Client: The site I'm interested in features a helix-borne tryptophan, on a winged helix-turn-helix transcriptional regulator from Nitrososphaera.

The target sequence is: MKRDRRNFYPSLRVISKILRILLENPTITRTDLCQKAGLNYSRFLNHLDWLGQKGIIELKLDSCRVVVTLTKNGREFTMMLNQNNIR

My starting nanobody, numbered sequentially rather than by an antibody scheme, is: QVQLQESGGGLVQPGGSLRLSCAASGTNFSMSGNGWYRQAPGKERELVASIYRTDTILYAESVEGRFTISRDNVKNTLYLQMNSLKPEDTAMYYCRDGRSGSWGQGTQVTVSS

Predicted starting complex, target first:
């Protein structure tokens, strides 16, 4: 499925929050991730799409569920962000 | 040994522009994630802009649309173009190499009439 969102600019605060949750929860569904992040679902999906497009996260099938995981590049990116005073 | 040297800071009037540079040795910026951070007196250091690998760029909300991060891989140098500067941009600006975790010594930016 294609998205035609050439000018989406992710919020650094939202990105950092999602990535921190993914570090603490190595396999988590989209719904649980959205709930833990406390985000509007549409805003959450836009950020998730951005993260996927950048190769920071990937979707995997875990048993009979689709889960969100950090890629190797995503872990590197997250560690860069965590050392910058983002709570 | 990684060494980072910031330059390009100074005193400017509100609305002015500055371009910061961070020359790196002992690391390859093109294979890493890098960022500009700033720390105003009495405040915590905050991420201003980051670039990861080729095209993953993030800005703090307070600078989006005014600042542009870039990298010259031939010169192994990170840049921050700062336009439409405001007094609240006054801070010491630091370059950081994400792979090594190394910081530069910083360059002062002061925006005042």
């Amino acid at each position: 499925m294609k998205r035609d969102r050439r000018n989406f600019y992710p919020s650094l605060r939202v990105i950092s929050k999602i990535l921190r949750i993914l570090l603490e929860n190595p396999t988590i569904t989209r719904t649980d991730l959205c709930q833990k992040a406390g985000l509007n679902y549409s805003r959450f999906l836009n950020h998730l799409d951005w993260l996927g497009q950048k190769g920071i996260i990937e979707l995997k099938l875990d048993s009979c569920r689709v889960v969100v995981t950090l890629t190797k590049n995503g872990r590197e990116f997250t560690m860069m962000l965590n050392q910058n005073n983002i709570r | 040994q990684v060494q980072l040297q910031e330059s390009g800071g100074g005193l400017v009037q509100p609305g002015g522009s500055l371009r910061l540079s961070c020359a790196a040795s002992g690391t390859n910026f093109s294979m890493s994630g890098n960022g500009w951070y700033r720390q105003a007196p009495g405040k915590e250091r905050e991420l201003v802009a980051s670039i990861y690998r080729t095209d993953t760029i993030l800005y703090a909300e307070s600078v989006e649309g005014r600042f542009t991060i870039s990298r010259d891989n031939v010169k192994n140098t990170l840049y921050l173009q700062m336009n439409s500067l405001k007094p609240e941009d006054t801070a010491m600006y630091y370059c950081r190499d994400g792979r090594s975790g190394s910081w530069g010594q910083g360059t002062q930016v002061t925006v005042s009439s």

Consultant: Every structure and binding effect here is computed, with nothing measured. That tryptophan is the target's Trp50. In the starting model, the binder's CDR2 lies against it and the target's Lys54, Asn73, Glu76 and Phe77, while CDR3 reaches Gln83.

Client: Does binding rise after Tyr52→Leu, in the binder's CDR2?

Consultant: No, it is predicted to stay about flat. Leucine still rests against the target's Asn73, Glu76 and Phe77, but loses tyrosine's hydrogen bonds to Glu76 and the Asn73 backbone. The pose shifts, trading contacts elsewhere, and the starting design remains the running best.

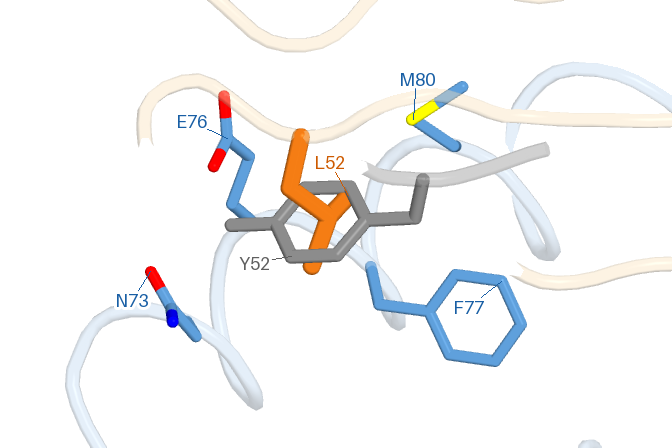
Tyr52→Leu near the target's Asn73, Glu76 and Phe77, with the old side chain gray, the new one orange and target residues blue. Here and below, any dashes link polar atoms that lie close in one sampled model; the description keeps to bonds found in a majority of the models.

Client: Could Leu58→Lys, also in CDR2, boost binding?

Consultant: No, the prediction is reduced binding. Leucine nestles among the target's Pro10, Leu12, Ile15, Trp50 and Phe77. The variant has no reliable pose, but burying a charge in that oily patch is plausibly costly.

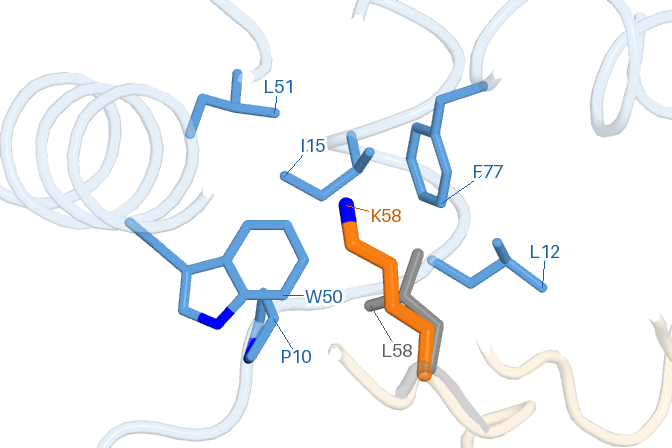
Leu58→Lys, laid onto the earlier pose, near the target's Leu12, Trp50 and Phe77.

Client: Is Tyr59→Phe, next door, likely to strengthen binding?

Consultant: It is predicted to be roughly neutral. Tyrosine only grazes the target's Leu12, so its hydroxyl may matter little, though the variant's pose is uncertain. We keep tyrosine.

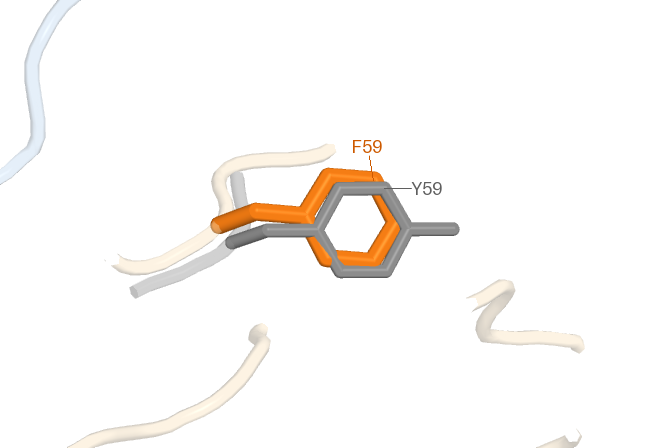
Tyr59→Phe, with no target residue close enough to draw.

Client: Does Gly98→Tyr in CDR3 make this a weaker binder?

Consultant: Yes, weaker in the model. Glycine just brushes the target's Met80. A large ring might crowd that spot or restrict the loop, but there is no dependable pose to check.

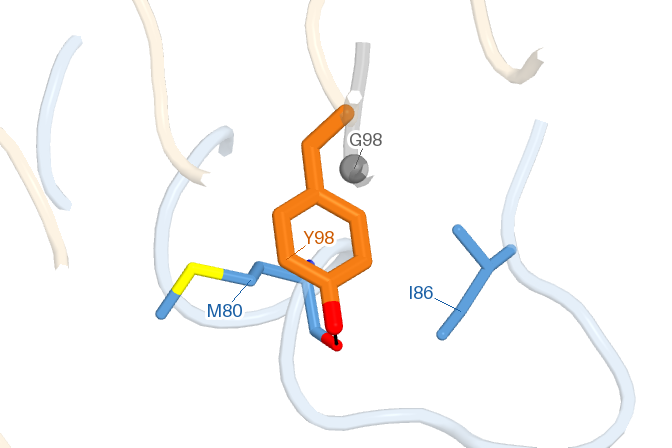
Gly98→Tyr near the target's Met80 and Ile86.

Client: What is your best estimate for Arg96→Trp, also in CDR3?

Consultant: It strengthens binding, by this computed estimate. Arginine touches and hydrogen-bonds to the target's Gln83. Tryptophan gives up the bond but lies against both Gln83 and Met80, and a broad ring probably suits methionine's greasy side chain. The binder's Arg53 also gains contact with the target's Asn73, and its Glu61 bonds to Ser11. This variant becomes the running best.

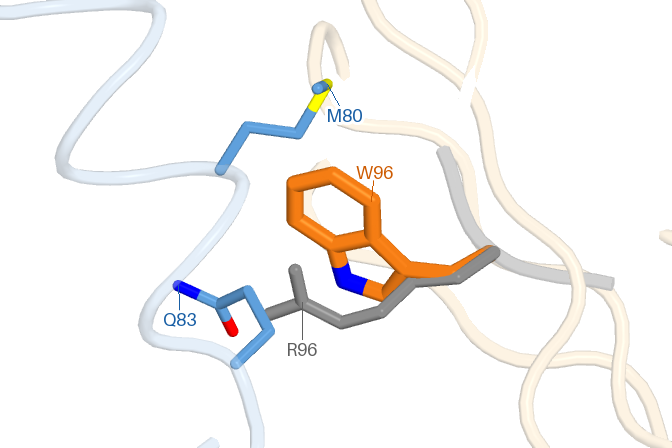
Arg96→Trp beside the target's Met80 and Gln83.

Client: With Trp96 in place, does binding rise after Tyr52→Thr?

Consultant: No, it is predicted to fall sharply. The binder's Tyr52 now touches the target's Met80 as well as Asn73, Glu76 and Phe77, with its hydrogen bonds intact. Threonine may be too short to span that surface, and it yields no trustworthy pose.

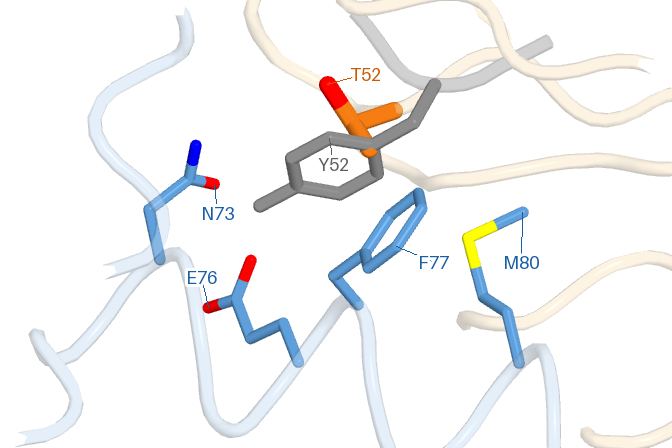
Tyr52→Thr near the target's Asn73, Glu76, Phe77 and Met80.

Client: Could Tyr52→Ile boost binding?

Consultant: No, a large loss is expected, again without a settled pose. Isoleucine is hydrophobic, but like threonine it branches right beside the backbone, which may fit poorly against the target's helix.

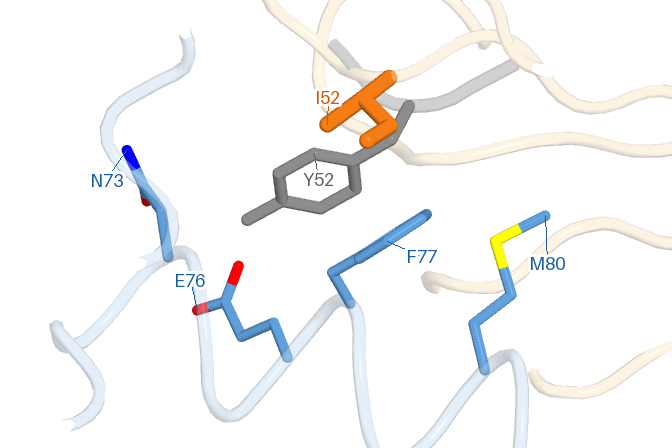
Tyr52→Ile beside the target's Asn73, Glu76, Phe77 and Met80.

Client: Is Tyr52→Phe likely to strengthen binding?

Consultant: No, it is predicted to weaken it greatly, and the pose is unresolved. Phenylalanine keeps the ring but lacks the hydroxyl. Perhaps so bulky a group is only worthwhile here when it can also hydrogen-bond.

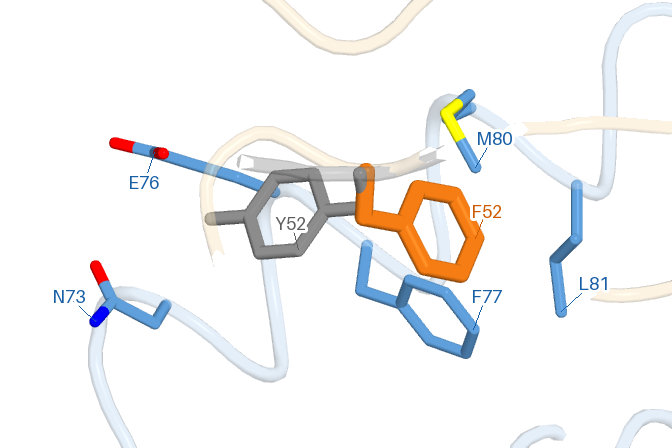
Tyr52→Phe, laid onto the earlier pose, near the target's Asn73, Glu76, Phe77 and Met80.

Client: Does Asp55→Ser in CDR2 make it a weaker binder?

Consultant: No, predicted binding is essentially unchanged. Aspartate makes a salt bridge and a backbone hydrogen bond with the target's Lys54, which serine hardly reaches. Those links apparently add little, perhaps because water competes for them. Asp55 stays.

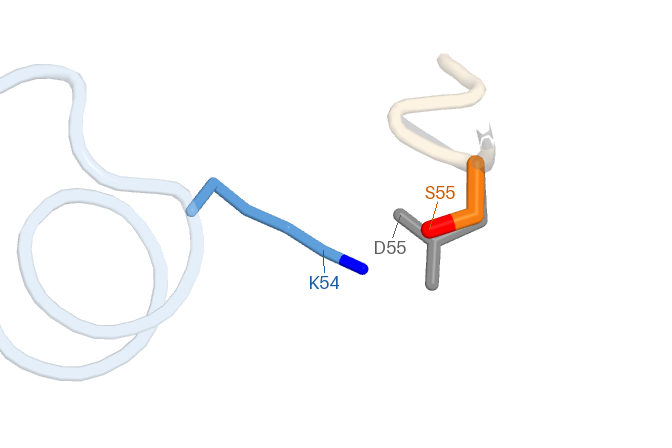
Asp55→Ser next to the target's Lys54.

Client: Would you estimate that Tyr52→Asp strengthens, weakens or preserves binding?

Consultant: It weakens it severely, by the model's estimate. No convincing pose emerges, but aspartate would replace the ring's packing with a negative charge near the target's Glu76, probably causing repulsion.

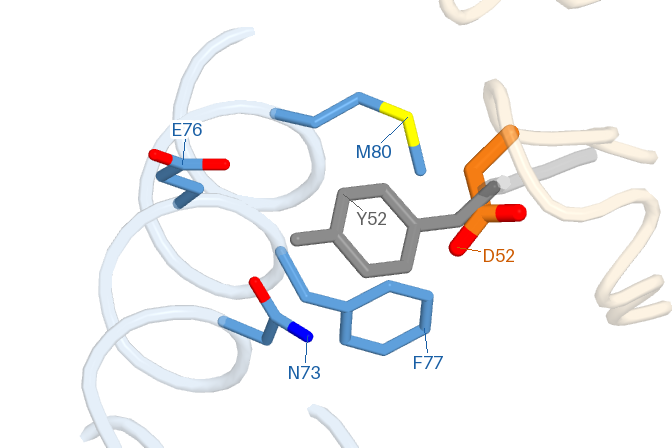
Tyr52→Asp near the target's Asn73, Glu76, Phe77 and Met80.

Client: Does binding rise after Tyr52→Leu on the Trp96 design?

Consultant: Yes, it rises in the prediction. Leucine keeps contact with the target's Asn73, Glu76 and Phe77, giving up Met80 and tyrosine's hydrogen bonds. The binder's Gly33 gains a backbone bond to Glu76, and its Leu47 meets Phe77 and forms a backbone bond with Asn84. Binder residues Arg53, Asp55 and Thr56 lose links to Asn73, Lys54 and Trp50, respectively.

The same mutation is neutral alongside Arg96, so its value seems to depend on Trp96, perhaps because that ring already covers Met80. The running best now carries both.

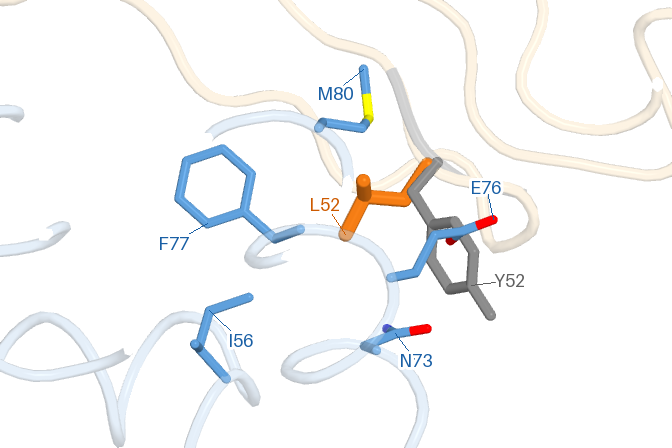
Tyr52→Leu, with the old binder laid onto the new pose, near the target's Asn73, Glu76 and Phe77.

Client: Could Leu58→Ile boost binding?

Consultant: Yes, a large boost is predicted. In the current pose, either side chain sits against the target's Trp50, Lys54, Ile56 and Phe77. The binder's Ile57 gains a backbone hydrogen bond to Lys54, while its Leu47 loses touch with Leu81. Isoleucine favors an extended backbone and may position that bond, though the contacts alone hardly explain so big a gain. Ile58 joins the running best.

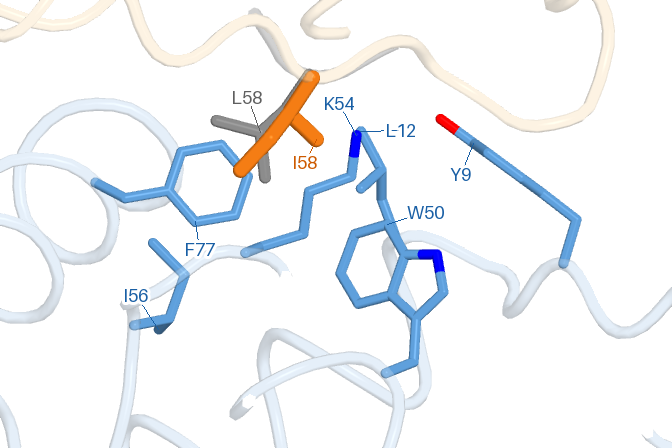
Leu58→Ile among the target's Trp50, Lys54, Ile56 and Phe77.

Client: Is Gly33→Phe in CDR1 likely to strengthen binding?

Consultant: Probably neutral, the model says. Glycine's backbone bond to the target's Glu76 gives way to ring packing on Glu76, Met79 and Met80. The binder's Leu47 also reaches Met80, but its Leu52 and Arg53 lose links to Glu76. Gains and losses seem to cancel, so glycine stays.

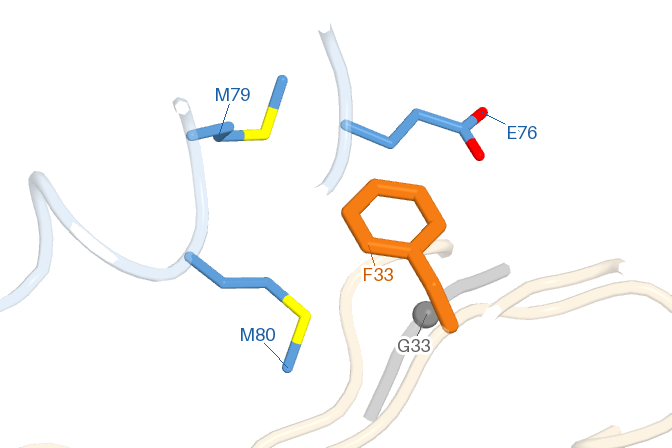
Gly33→Phe beside the target's Glu76, Met79 and Met80.

Client: Does Leu52→Lys make it a weaker binder?

Consultant: Yes, predicted to be far weaker, with no credible pose. Lysine might seem a partner for the target's Glu76, but leucine also covers Asn73 and Phe77, where a charge is probably hard to bury.

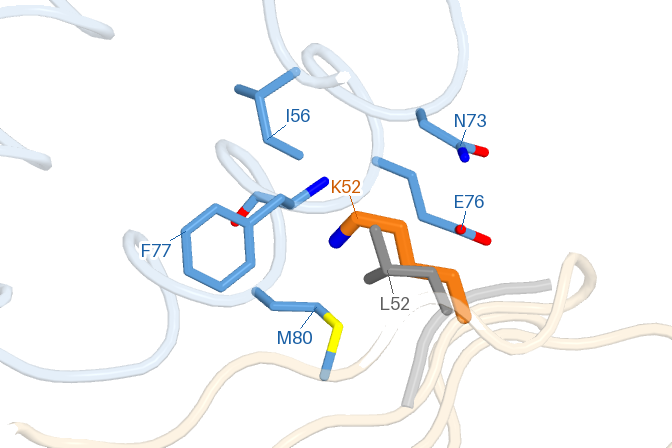
Leu52→Lys, laid onto the earlier pose, near the target's Asn73, Glu76 and Phe77.

Client: And your best estimate for Tyr59→Arg?

Consultant: It weakens binding, by this prediction. Both residues make a backbone hydrogen bond with the target's Tyr9, and the binder's Glu64 gains a bond to Tyr9 too. However, the binder's Arg45 comes close to the target's Arg87. That repulsion may contribute, since the contact at position 59 itself doesn't explain the loss.

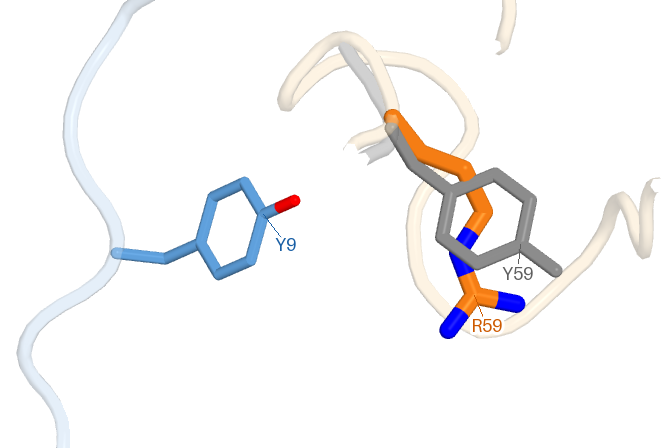
Tyr59→Arg beside the target's Tyr9.

Client: Does binding rise after Thr54→Asp in CDR2?

Consultant: No, computed binding stays about flat. Aspartate retains threonine's hydrogen bond to the target's Asn73 but not its packing, which suggests either polar group will serve. Threonine stays.

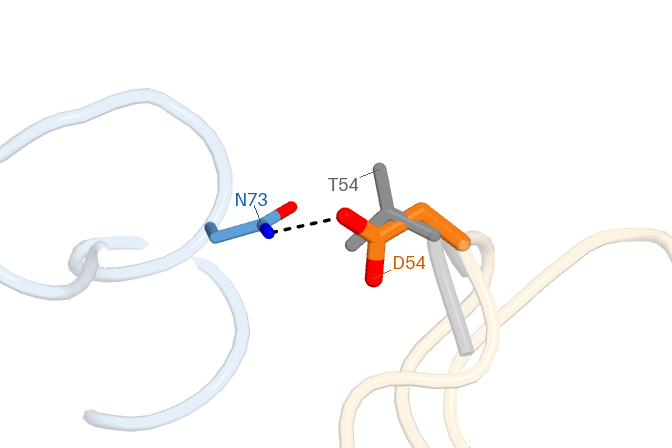
Thr54→Asp next to the target's Asn73.

Client: Which design comes out best overall?

Consultant: The one with Arg96→Trp + Tyr52→Leu + Leu58→Ile. It is predicted to bind far better than the start, with a confidently modelled interface.

Its sequence is: QVQLQESGGGLVQPGGSLRLSCAASGTNFSMSGNGWYRQAPGKERELVASILRTDTIIYAESVEGRFTISRDNVKNTLYLQMNSLKPEDTAMYYCWDGRSGSWGQGTQVTVSS

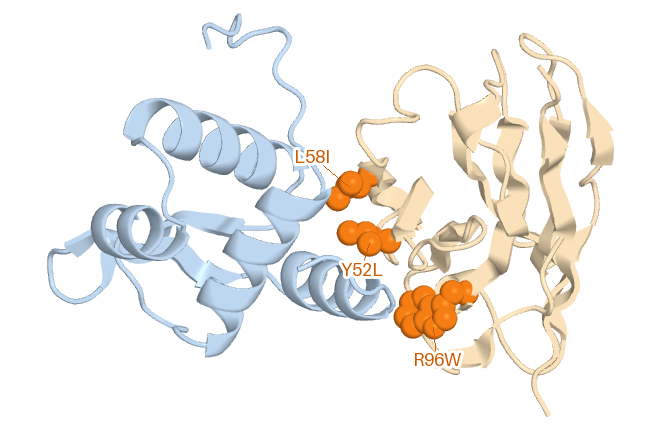
The final complex, with the target pale blue, the binder pale orange and side chains that differ from the start as orange spheres.

Client: So what does this target want from a binder?

Consultant: The predictions favor well-shaped hydrophobic side chains at three binder positions. They prefer isoleucine at 58, against the target's Trp50, Ile56 and Phe77, and tryptophan at 96, over Met80 and Gln83. With that tryptophan present, they prefer leucine at 52, against Asn73, Glu76 and Phe77. Backbone hydrogen bonds from the binder's Gly33, Ile57 and Tyr59 to the target's Glu76, Lys54 and Tyr9 surround this core.

Binder positions 33, 54 and 55 tolerate the replacements tried, without predicted gain. The predictions argue against lysine at 58, arginine at 59 and tyrosine at 98. Position 52 looks especially selective: avoid threonine, isoleucine, phenylalanine, aspartate and lysine there.